Researcher: What is the target, and where is the binder meant to sit?

Modeller: It is ribosome-binding factor A from a Patescibacteria bacterium. The site spans a helix, the loop after it and a beta strand. All structures and binding changes here are computed, not measured.

Researcher: The target sequence is: MTELRVKRFNELIKIELGKIIFDFLDVKPGVLVTVTRVITAPDLFSAAIFISVYPDSKANETFNKLNRLVYQIQQLLNKKLKVRPVPKIIFKRDINPEEAARVEELLKNINE

The starting binder is a nanobody, numbered sequentially along its chain: QVQLQESGGGLVQAGGSLRLSCAASGNFYRIGRMGWYRQAPGKEREFVAGINRFGRPNYADSVKGRFTISRDNAKNTVYLQMNSLKPEDTAVYYCAVLAHPASNPFAFSYYWGQGTQVTVSS

The first trial swaps A107S in CDR3, where the alanine rests against target T34. Worth it?

Modeller: Not for binding; no change is expected. Serine keeps the contact and adds a hydrogen bond to T34, which may only replace one with water. A107 stays.

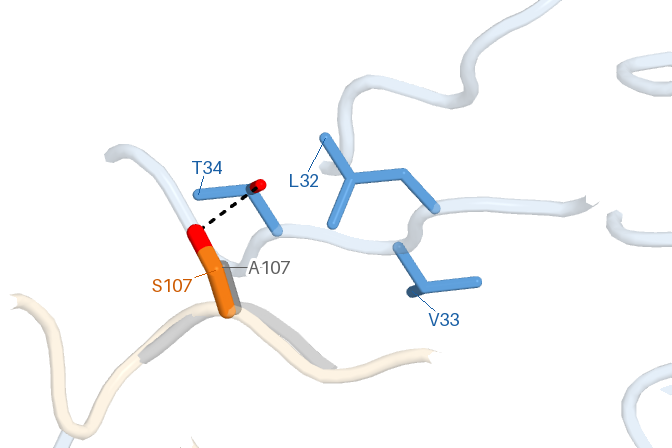
A107S beside target L32, V33 and T34, with the old side chain gray, the new one orange and target residues blue. Here and below, any dashes link polar atoms that lie close in one sampled model; a bond that most other predictions lack is treated as absent in the text.

Researcher: Binder R33, in CDR1, forms a salt bridge with target D26. Would R33S compromise the hold?

Modeller: Yes, severely, by prediction. No reliable pose emerges. Serine is short and neutral, so it presumably cannot answer the aspartate's charge.

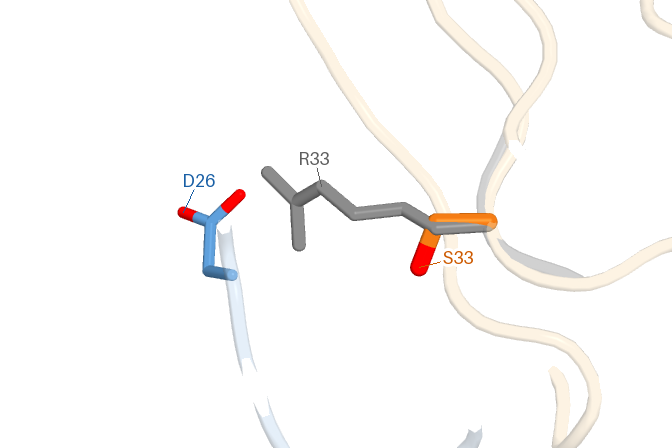
R33S near target D26, with the variant overlaid on the earlier pose.

Researcher: Binder F106, in CDR3, lies against target K14 and I15, and its backbone hydrogen-bonds to that of V35. Does F106L give better affinity?

Modeller: No, predicted affinity is poorer. Leucine keeps K14 and the backbone bond but loses I15, probably because it covers less of the helix than the ring does.

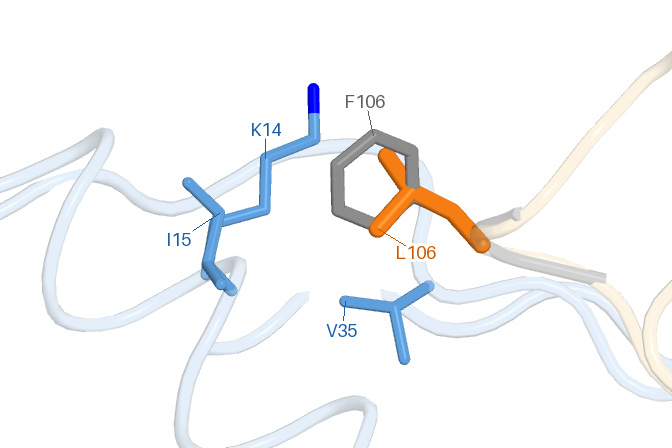
F106L with target K14, I15 and V35.

Researcher: Binder G32, in CDR1, only grazes target F22. What does G32V do to affinity?

Modeller: It sharply reduces predicted affinity, and the placement becomes uncertain. A branched side chain may not fit, or the loop may need glycine's backbone freedom.

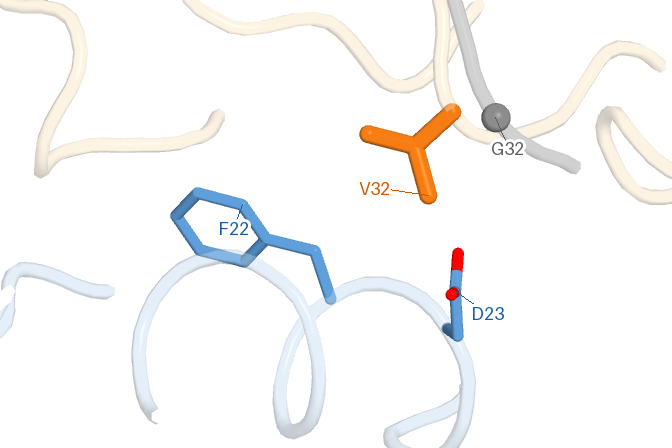
G32V near target F22 and D23.

Researcher: Binder Y110, in CDR3, covers target V27, K28 and P29. Is Y110P worth making?

Modeller: Probably not; binding is predicted to fall steeply, with no dependable pose. Proline removes the broad ring from that loop and constrains the backbone, and either could be responsible.

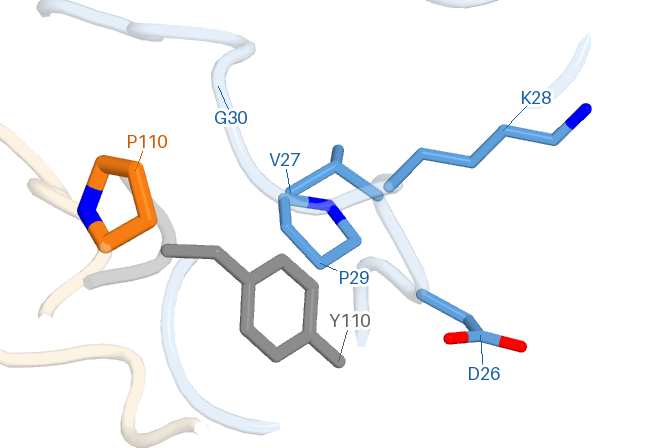
Y110P beside the target loop from D26 to G30.

Researcher: Back at binder F106, on target K14 and I15, would F106G loosen the grip?

Modeller: Yes, a large loss is predicted, and the binder finds no convincing position. Glycine fares worse than leucine, suggesting that backbone pairing needs the support of a bulky hydrophobic side chain.

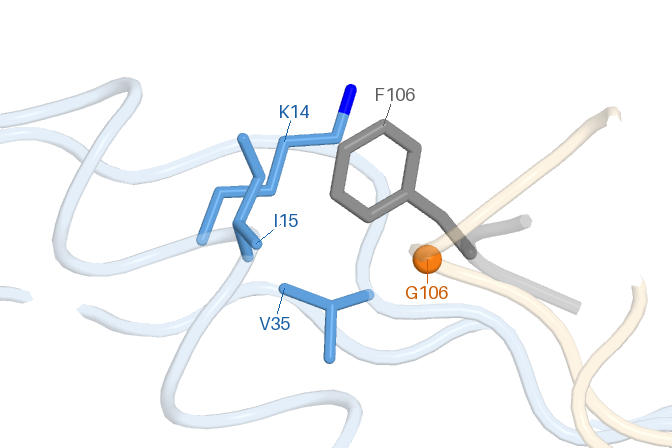
F106G with target K14, I15 and V35.

Researcher: Binder R30, in CDR1, leans on target F22 and forms a salt bridge with D23. Does R30Y improve affinity?

Modeller: No, predicted affinity is far poorer and the pose is unresolved. Tyrosine offers surface for packing but no positive charge for D23, which is the likely problem.

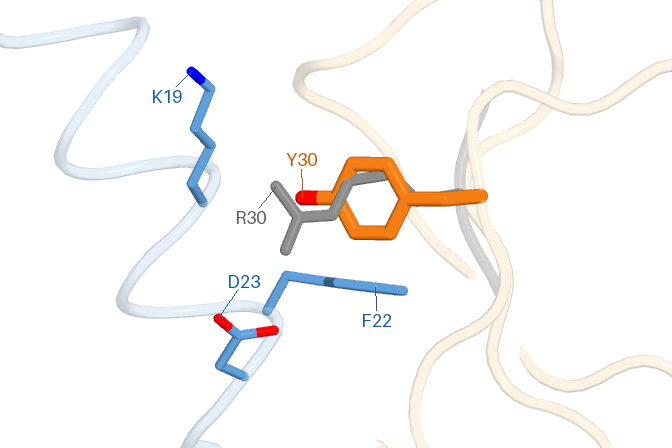
R30Y near target K19, F22 and D23, with the variant overlaid on the earlier pose.

Researcher: Binder S109, in CDR3, touches target L32. What does S109E do?

Modeller: It raises predicted affinity greatly, making this the best design so far. Glutamate also touches L32, so the contacts don't explain the gain. Attraction to the nearby target R102 is possible, though no salt bridge is seen.

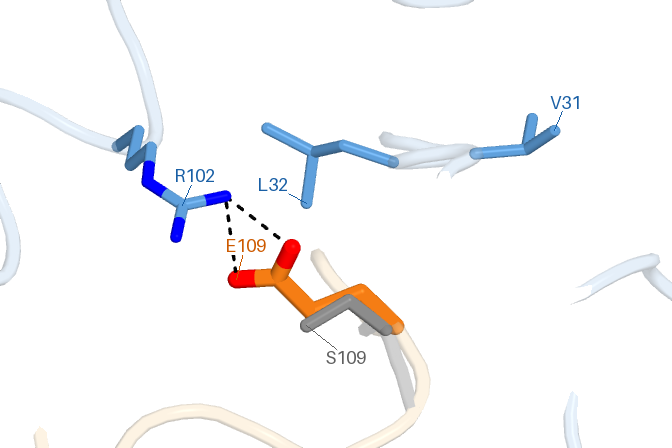
S109E with target V31, L32 and R102, the old binder overlaid on the new pose.

Researcher: So E109 carries forward. Binder S103, in CDR3, has no lasting contact with the target. Is S103Q worth adding?

Modeller: Probably not; binding is predicted to fall below the best design so far. Glutamine makes no stable contact either, leaving the cause unclear.

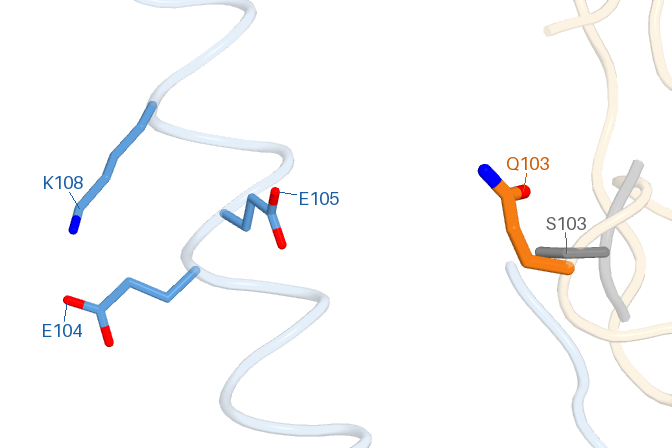
S103Q near target E104, E105 and K108.

Researcher: Would S103R, at that same unengaged serine, weaken the hold?

Modeller: Yes, that is the prediction. Arginine finds no consistent partner despite the target glutamates nearby. Both longer residues lose ground, so perhaps the loop prefers a small one here.

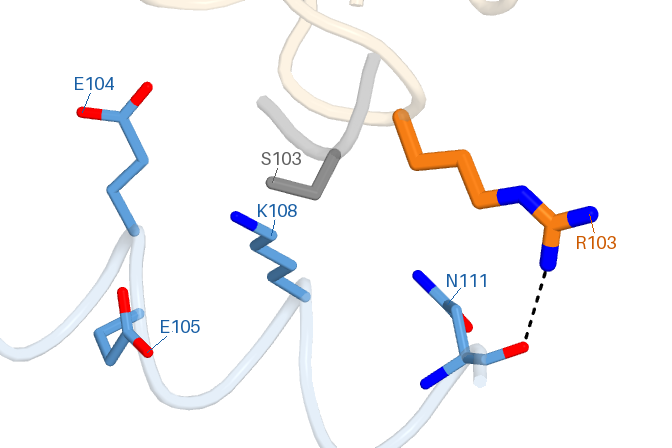
S103R near target E104, E105, K108 and N111.

Researcher: Binder R53, in CDR2, also forms a salt bridge with target D23. Does R53Y beat the best design so far?

Modeller: No, its predicted affinity is poorer. Tyrosine merely brushes D23. Binder R33 gains packing against target D26, but that apparently cannot repay the lost charge pair.

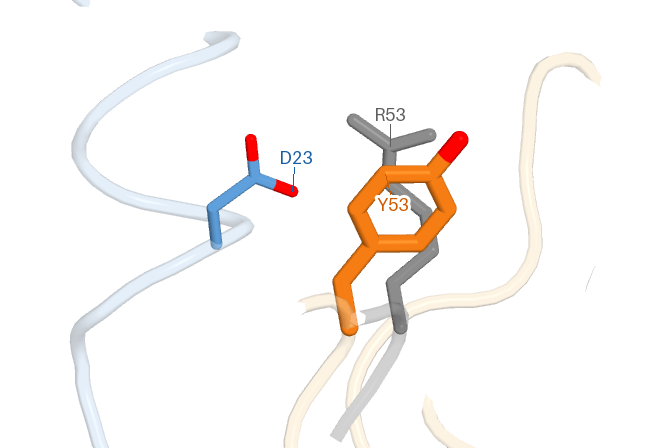
R53Y beside target D23.

Researcher: What does R30V do, given that arginine's contacts with target F22 and D23?

Modeller: It greatly reduces predicted affinity. Valine still sits against F22 but loses the salt bridge, which suggests that hydrophobic contact alone is insufficient.

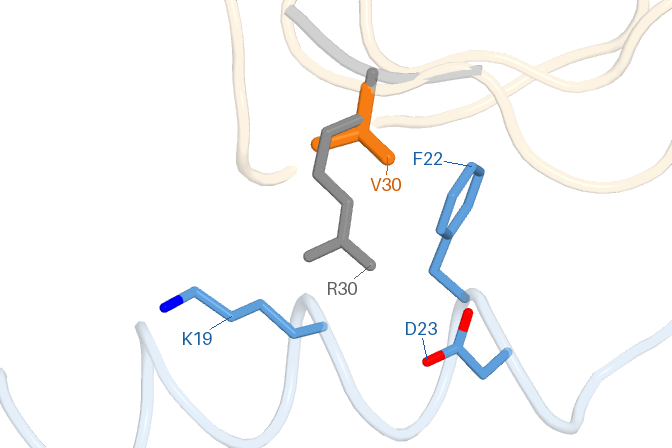
R30V with target K19, F22 and D23.

Researcher: And R30F, replacing the same arginine on target F22 and D23? Worth it?

Modeller: Probably not; binding is predicted to drop heavily, without a trustworthy pose. Tyrosine, valine and phenylalanine all lack the positive charge, the simplest explanation for their shared result.

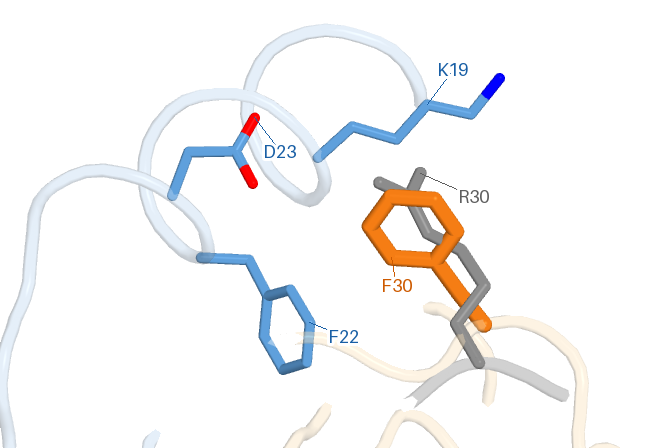
R30F near target K19, F22 and D23.

Researcher: Binder F54, in CDR2, rests on target D23. Would F54Y compromise the hold?

Modeller: Yes, it is predicted to weaken. Tyrosine keeps that contact, hydrogen-bonds to D23 and reaches F24, so the contacts alone don't account for the loss. The hydroxyl might compete with the arginines for D23.

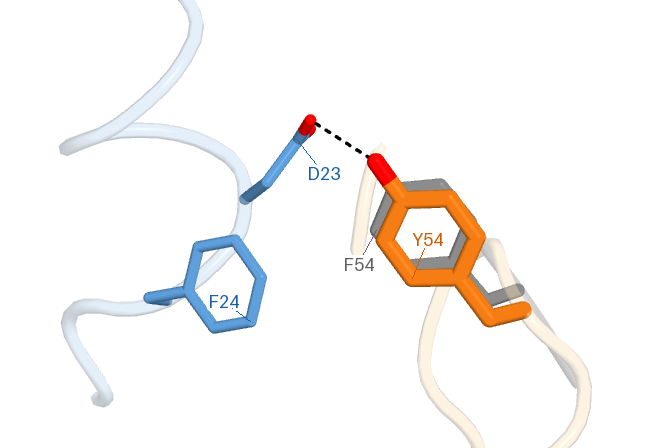
F54Y with target D23 and F24.

Researcher: Binder A102, in CDR3, makes no persistent target contact. Does A102G give better affinity?

Modeller: No, poorer affinity is predicted. Glycine doesn't engage the target either. It may make the loop floppier and costlier to order on binding.

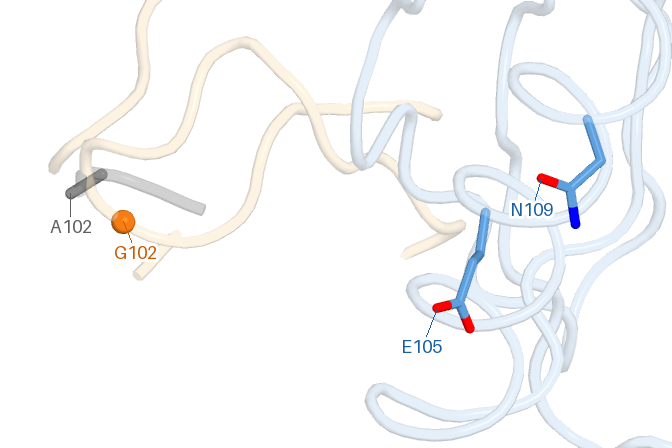
A102G near target E105 and N109.

Researcher: In the best design so far, with E109, binder R33 only skims target D26. What does R33S do in this setting?

Modeller: It again cuts predicted affinity sharply and leaves the pose in doubt. So faint a contact hardly explains that. Arginine may attract D26 from a distance or support the binder's own loops.

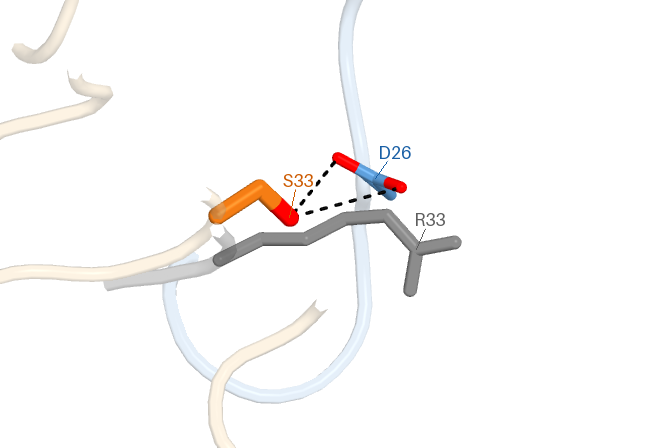
R33S near target D26.

Researcher: Binder P101, in CDR3, has no regular contact with the target. Is P101H worth it?

Modeller: Probably, yes. A large gain in binding is predicted, and the swap is kept. Histidine reaches target L32, and binder F106 now also packs against target V35. Replacing the rigid proline may let CDR3 settle closer along the strand.

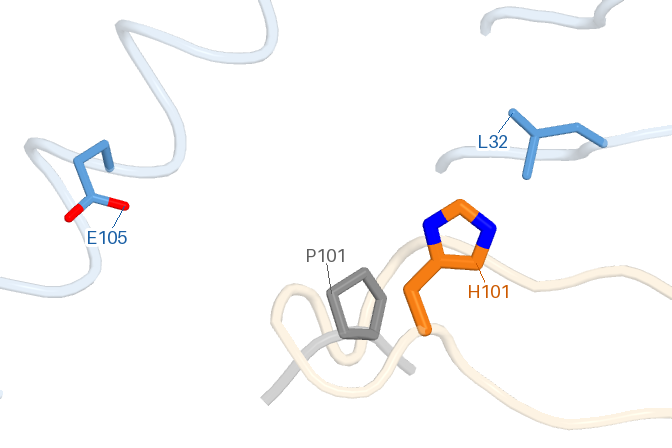
P101H with target L32 and E105.

Researcher: Which design is best overall?

Modeller: The one carrying P101H/S109E. It is predicted to bind far better than the start, with a confidently modelled interface. Its sequence is: QVQLQESGGGLVQAGGSLRLSCAASGNFYRIGRMGWYRQAPGKEREFVAGINRFGRPNYADSVKGRFTISRDNAKNTVYLQMNSLKPEDTAVYYCAVLAHHASNPFAFEYYWGQGTQVTVSS

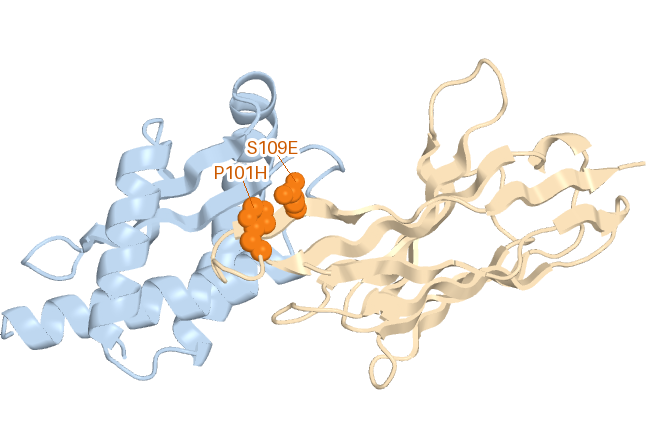
The final complex, with the target pale blue, the binder pale orange and the changed side chains as orange spheres.

Researcher: What does this target want from a binder?

Modeller: The predictions favor positive charge facing its acidic residues: binder R30 and R53 at target D23, and binder R33 at target D26. They also favor a CDR3 that pairs with the target strand, through the backbones of binder F106 and F108 at target V35 and V33.

Aromatic side chains suit the surfaces around that strand. Binder F106 covers target K14 and I15, and binder Y110 covers V27 to P29. Binder F108 lies on target I21, F22, V27 and V33, though no swap tests it. Beside target L32, the favored binder residues are histidine at 101 and glutamate at 109.

The predictions argue against neutralizing the arginines, shrinking F106, putting proline at 110 or valine at 32, lengthening S103 and trimming A102. An extra hydrogen bond is no guarantee either: predicted binding is unchanged with serine at 107 and weaker with tyrosine at 54.